The starting design was a nanobody modelled against a DUF2835 family protein.

Target sequence: MRDEESICRIIFQINLERQDMENYYAGRLTRFAGLSEDGRRVVLPASAFRPFVTESGVHGRFELVYQLTEKRIVSLRRLAPNSD

Starting nanobody: QVQLVESGGGLVQAGGSLRLSCAASGRTSSLSLMGWFRQAPGKEREIVGAIDLLDGSTYYADSVRGRVTISRDYAQNTVYLQMNSLKPEDTAVYYCAARDFFVGTLAEALRYANYWGQGTQVTVSS

Modelled complex:
Amino acid sequence: MRDEESICRIIFQINLERQDMENYYAGRLTRFAGLSEDGRRVVLPASAFRPFVTESGVHGRFELVYQLTEKRIVSLRRLAPNSD
Amino acid sequence: QVQLVESGGGLVQAGGSLRLSCAASGRTSSLSLMGWFRQAPGKEREIVGAIDLLDGSTYYADSVRGRVTISRDYAQNTVYLQMNSLKPEDTAVYYCAARDFFVGTLAEALRYANYWGQGTQVTVSS
């Protein structure tokens, strides 16, 4: 029997500031955590956010698509911000 | 890749204590979650507990009802399982497990761990 949750999608918020980025570049911070819109904790390797790093940090609303049983990130992309 | 090596198992009398260790090596900086499972003969593998490697929060299964503590040593990439007030029903092979990322609760996420150790036998005599 295979697990029924092989493909999952979650939308979450990340706001990492200058100090977090200093810790990341120094190697002291290797994982980033966010909160999904339905309140669940999302913990990802910091390297997954490398394409989104700017001088002001990592900010935004993100969509993660992943395979639960294969433990594989399928995609991570930044979404347009909510209007409010 | 990550390798996990358990140690600290053995024979102990009921009521005794034992500390298991799990040393992680390889690309350990990507790990977000570690924990412990056990499997007794003829039974399904069950979670014992888990630790979130980012914030240190823990989860423990009801079956170990306040008798175990999970801790870590950041300098050595090692996670410990302290077991107290051991009972004969705690006899099992104990497995260390780890995961790269997770969403949701520690218990659900560890069920689908990326990496597993070979196991260490714990035997509790009456």
């Amino acid at each position: 029997m295979r697990d029924e949750e092989s493909i999952c999608r979650i939308i979450f918020q990340i706001n990492l500031e200058r100090q977090d980025m200093e810790n990341y570049y120094a190697g002291r911070l290797t994982r980033f955590a966010g909160l999904s819109e339905d309140g669940r904790r999302v913990v990802l390797p910091a390297s997954a956010f490398r394409p989104f790093v700017t001088e002001s940090g990592v900010h935004g609303r993100f969509e993660l698509v992943y395979q639960l049983t294969e433990k594989r990130i399928v995609s991570l992309r930044r979404l347009a911000p909510n209007s409010d | 890749q990550v390798q996990l090596v358990e140690s600290g198992g053995g024979l102990v009398q009921a009521g005794g204590s034992l500390r298991l260790s799990c040393a992680a090596s390889g690309r350990t900086s990507s790990l977000s979650l570690m924990g412990w499972f056990r499997q007794a003969p003829g039974k399904e593998r069950e979670i014992v507990g888990a630790i979130d490697l980012l914030d240190g929060s823990t989860y423990y299964a009801d079956s170990v009802r306040g008798r175990v503590t999970i801790s870590r040593d950041y300098a050595q990439n090692t996670v410990y399982l302290q077991m107290n007030s051991l009972k004969p029903e705690d006899t099992a092979v104990y497995y260390c497990a780890a995961r790269d990322f997770f969403v949701g609760t520690l218990a659900e996420a560890l069920r689908y761990a990326n990496y597993w150790g070979q196991g260490t036998q714990v035997t509790v005599s009456s």

Numbering is sequential along each chain, not an antibody scheme. All structures and binding effects here are computed and would need experiments to confirm.

CDR3 lay along a target strand, with F102 and G104 making backbone hydrogen bonds to the target's V43 and R41. The binder's F101 and V103 rested on largely hydrophobic surface, while Y112 and N114 sat by the target's K71. In CDR2, D52 and D55 formed salt bridges with target R41, and both CDR1 and CDR2 hydrogen-bonded to target R31.

## Candidate 1: Y112L

Here's what Y112L did in the prediction: it left affinity about unchanged, so the starting design remained the incumbent. Leucine lost tyrosine's contact with the side of the target's T69 and K71, but still met L68 and kept the backbone hydrogen bond to K71. The ring seemed dispensable.

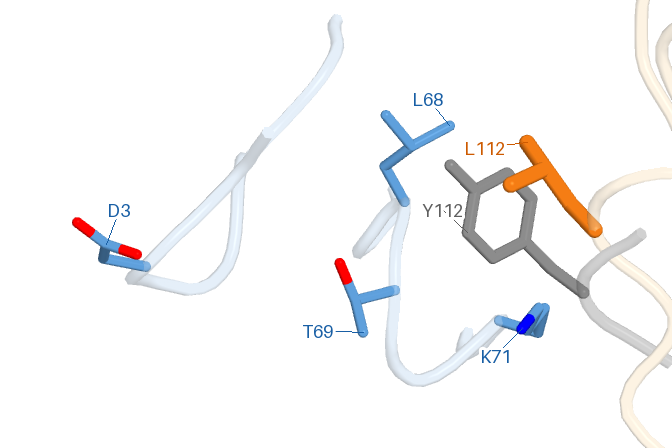
Y112L near target L68, T69 and K71, with the old side chain gray, the new one orange and target residues blue. Throughout, dashed lines are the polar contacts of just the one model drawn; a bond that most other predictions lack is treated as absent in the text.

## Candidate 2: L31I and F101R

With L31I and F101R made, binding was likely to be far poorer, and both were dropped. CDR1's L31 had made a backbone hydrogen bond to target R31, and F101 had lain against target L44, Y66, K71, R72 and I73. The variant could not be placed reliably. Arginine plausibly suited that greasy, positively charged patch badly, though L31I may have contributed.

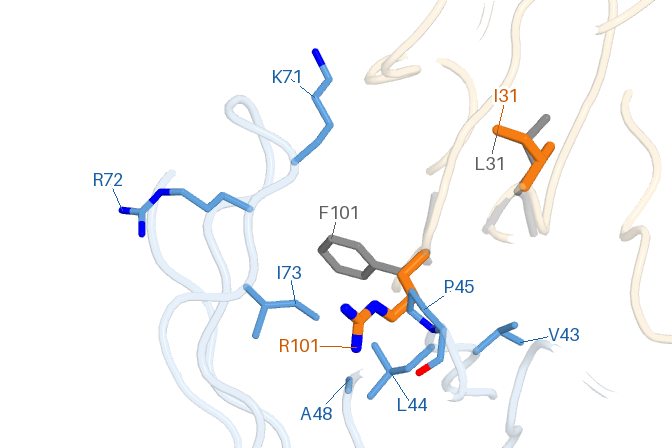
F101R and L31I laid onto the earlier pose, with target V43, L44, P45, K71 and R72.

## Candidate 3: F101Y and F102S

When F101Y and F102S went in, predicted binding fell sharply, and the incumbent stayed. No trustworthy pose emerged. Serine removed the ring that had covered target V43, while tyrosine added a hydroxyl at a largely hydrophobic contact. Either could have been responsible.

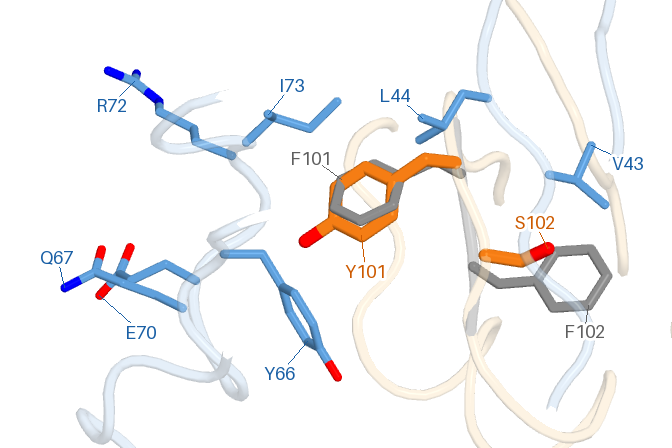
F101Y and F102S with target V43, L44 and Y66.

## Candidate 4: D100M

D100M kept computed affinity roughly where it was and was not adopted. Aspartate and methionine alike only grazed the target's P45, so this CDR3 position probably offered little surface to gain.

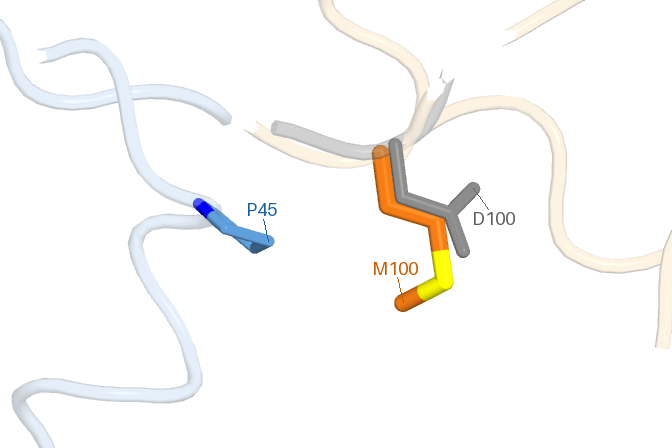
D100M beside target P45.

## Candidate 5: L53A and F101V

With L53A and F101V, binding was expected to be poorer, and neither was kept. CDR2's L53 had made a backbone hydrogen bond to target R31, and valine offered less surface than F101 for the patch around target L44. Both replacements removed bulk, but the pose was too uncertain to show what gave way.

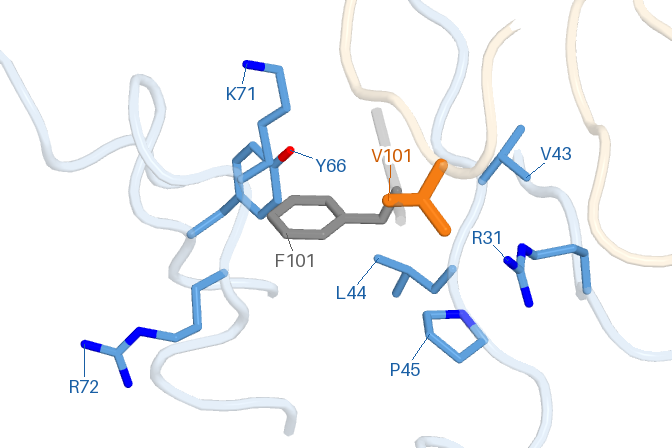
F101V with target L44, P45, Y66 and K71.

## Candidate 6: L53V

Making L53V alone sent predicted binding down, again without a dependable pose, so leucine stayed. Its bond to target R31 had used the backbone, so that contact doesn't explain the loss. Leucine may have supported the loop's shape, which would also fit the alanine result.

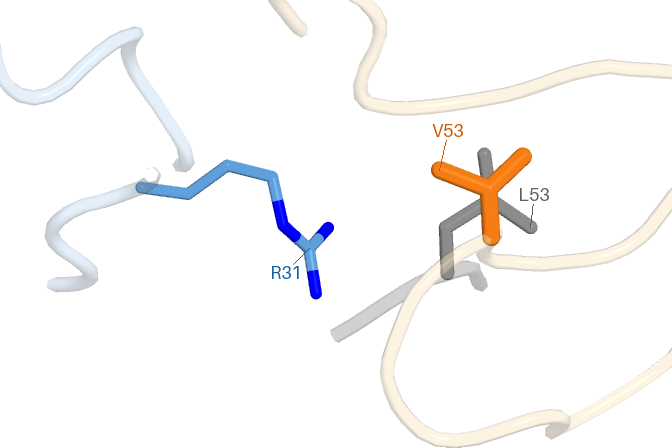
L53V near target R31.

## Candidate 7: R99D

Here's what R99D did: it raised predicted affinity, and this candidate became the incumbent. The CDR3 arginine had only brushed the target's L68 and K71. Aspartate settled against K71 and formed a salt bridge. Exchanging a like charge for an opposite one probably explained the gain, which came despite F101 losing touch with target R72.

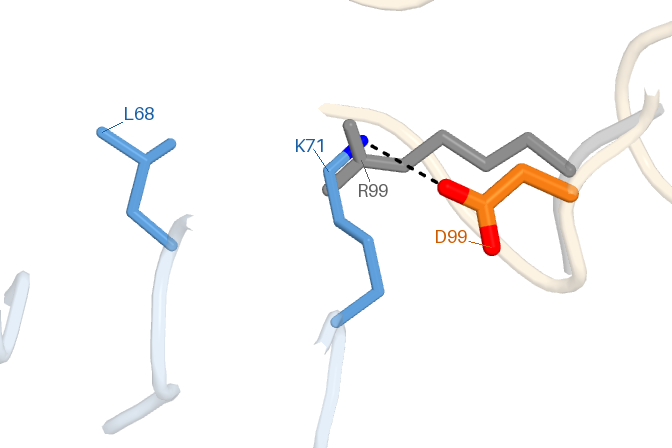
R99D with target L68 and K71.

## Candidate 8: Y112K and N114D

With Y112K and N114D added, binding was likely to be comparable, and the incumbent held. D114 traded asparagine's hydrogen bond to the target's E70 backbone for a salt bridge with K71. K112 reached target L68 but not T69, and made a backbone hydrogen bond to K71, while F101 left target L44. Gains and losses may have cancelled.

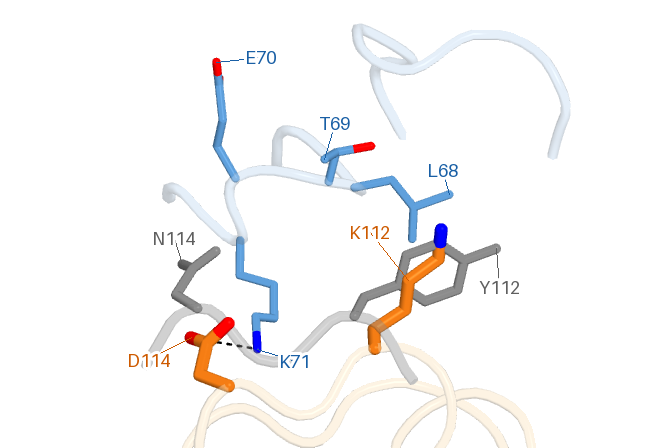
Y112K and N114D with target L68, T69, E70 and K71.

## Candidate 9: F102Y and N114D

When F102Y and N114D were made together, predicted binding rose greatly, giving a new incumbent. Y102 kept phenylalanine's contacts with target R41 and V43, including the backbone pairing, and D114 again bridged to target K71. The binder's S57 gained a hydrogen bond to R41, L54 shifted from target A33 to V43, and F101 gained target R31 while leaving Y66.

Tyrosine's more polar ring may have suited the neighbouring arginine. N114D had brought no gain alongside Y112K, which hinted at a role for Y102, but neither replacement was tested alone.

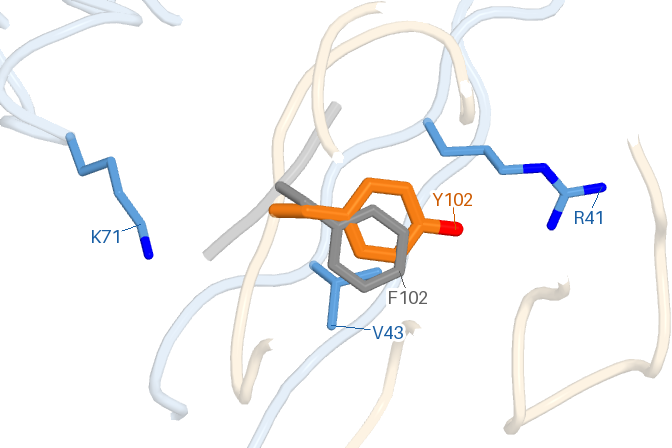
F102Y with target R41, V43 and K71.

## Candidate 10: Y102F and Y112S

Y102F with Y112S lowered computed affinity, so both tyrosines stayed. F102 retained the contacts with target R41 and V43, but the S57 hydrogen bond to R41 disappeared. S112 kept its backbone bond to target K71 while giving up L68 and T69. Both the missing hydroxyl at 102 and the missing bulk at 112 were plausible costs.

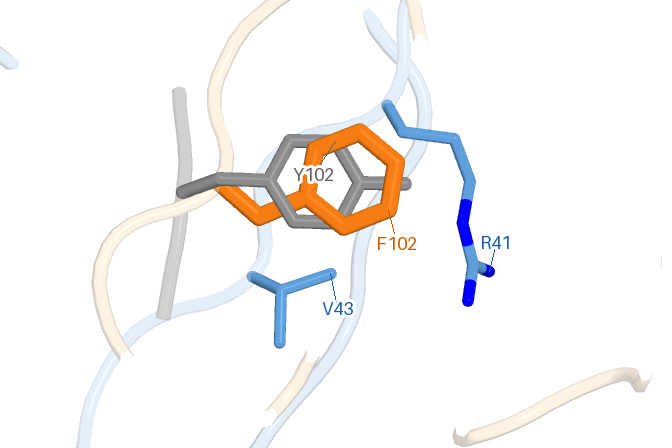
Y102F with target R41 and V43.

## Candidate 11: S57Y and F101I

With S57Y and F101I, binding was expected to be similar, and neither was carried forward. Y57 lay against target R41 instead of hydrogen-bonding to it, and Y102 picked up a hydrogen bond there. I101 held target L44 and P45 but let go of R31 and V43. A sizeable aliphatic side chain therefore seemed workable at 101, at least in this pairing.

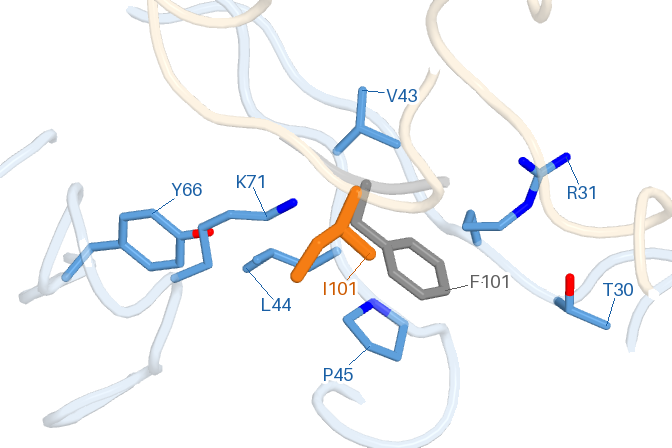
F101I with target R31, V43, L44 and P45.

## Candidate 12: L54Y and D114T

Introducing L54Y and D114T sent predicted binding steeply down, and the incumbent stood. Y54 left leucine's spot on target V43 for L29, R31 and A33, and the binder's S30 and S57 lost their hydrogen bonds to target R31 and R41. T114 hardly reached target K71, forfeiting the salt bridge. The rearrangement, the lost charge pair or both could have done the damage.

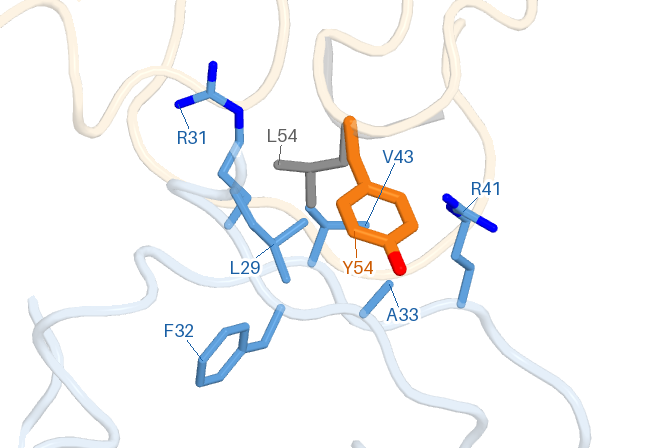
L54Y, with the old binder laid onto the new pose, near target L29, R31, A33 and V43.

## Candidate 13: D100E and G104S

Here's what D100E and G104S did: they raised predicted affinity, and both joined the incumbent. E100, like aspartate, only skimmed target R31 and V43, and S104 preserved glycine's backbone pairing with target R41. The new contact was elsewhere, between the binder's E108 and target L68. Serine may have stiffened CDR3, but the contacts offered little explanation and didn't separate the replacements.

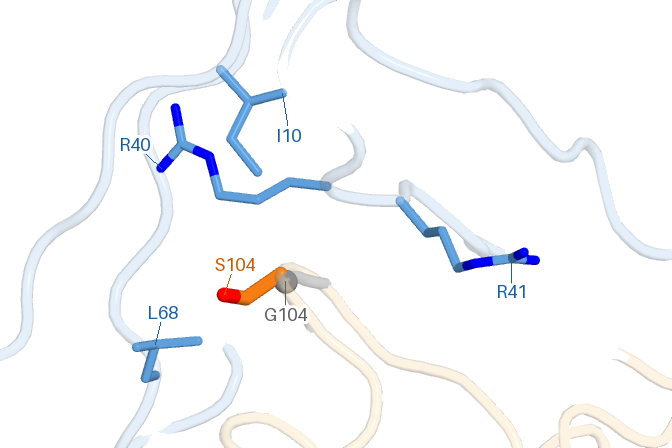
G104S with target I10, R40, R41 and L68.

## Candidate 14: R111N and Y112L

With R111N and Y112L, binding was likely to be much the same, so the incumbent remained. Neither side chain at 111 engaged the target consistently. L112 again lost target T69 but kept L68 and the backbone bond to K71. The binder's V103 gained a contact with L68 as E108 lost one.

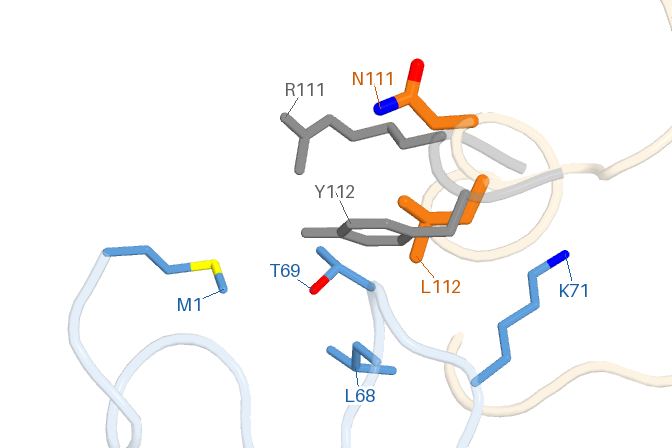
Y112L and R111N with target L68, T69 and K71.

## Candidate 15: L31I and Y102N

When L31I and Y102N were made, predicted binding dropped heavily, and both were discarded. I31 lost the backbone hydrogen bond to target R31. N102 hydrogen-bonded to target R41 and still paired with the V43 backbone, but no longer covered either residue, and S57 lost its bond to R41. A hydrogen bond seemed a poor substitute for the ring, though L31I had now appeared in two large losses.

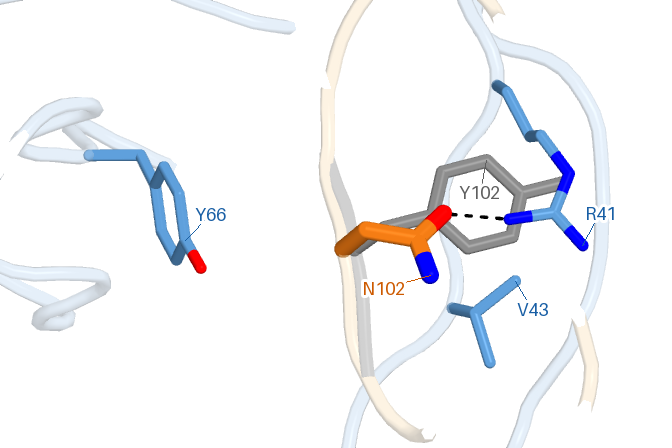
Y102N with target R41, V43 and Y66.

## Candidate 16: L31F

L31F left computed affinity about unchanged and was not kept. F31 made only glancing contact with target R31, and the backbone hydrogen bonds to it from binder positions 29 and 31 vanished. Those bonds thus looked expendable, pointing towards Y102N in the previous candidate, although isoleucine's branching could have carried its own cost.

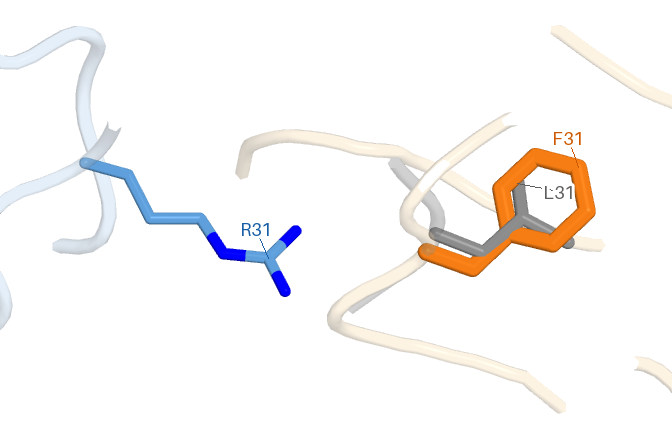
L31F beside target R31.

## What the target favored

The best design was candidate 13, carrying R99D, D100E, F102Y, G104S and N114D. Its interface was modelled with confidence, and it was predicted to bind far better than the start.

Final nanobody: QVQLVESGGGLVQAGGSLRLSCAASGRTSSLSLMGWFRQAPGKEREIVGAIDLLDGSTYYADSVRGRVTISRDYAQNTVYLQMNSLKPEDTAVYYCAADEFYVSTLAEALRYADYWGQGTQVTVSS

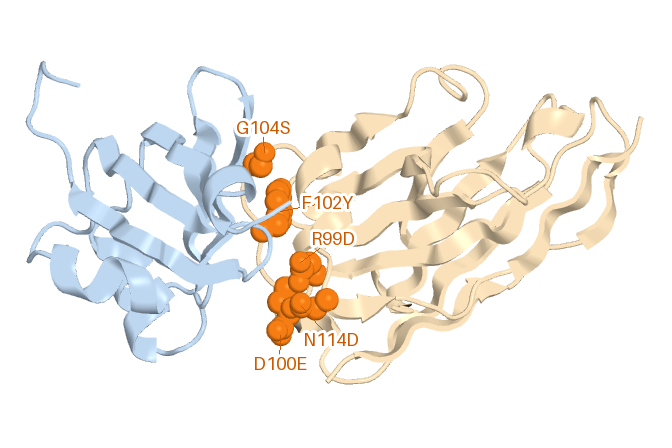
The final complex, with the target pale blue, the binder pale orange and side chains that differ from the start as orange spheres.

The predictions favored a CDR3 paired backbone to backbone with the target's R41–V43 strand. On the binder, that went with an aromatic ring at 102, probably best as tyrosine, a sizeable hydrophobe at 101 over target L44 and P45, and V103 against target I10, L44, L64 and Y66. E100 and S104 were favored as a pair.

The target's basic residues were best met with acids: D99 and D114 for K71, and D52 and D55 for R41, though the latter two were never varied. Position 112 tolerated several side chains long enough to reach target L68.

The predictions argued against arginine at 99 and a smaller residue at 53. Less certainly, because they came in pairs, they disfavored small polar residues at 102, arginine at 101, isoleucine at 31, tyrosine at 54 and giving up the acid at 114.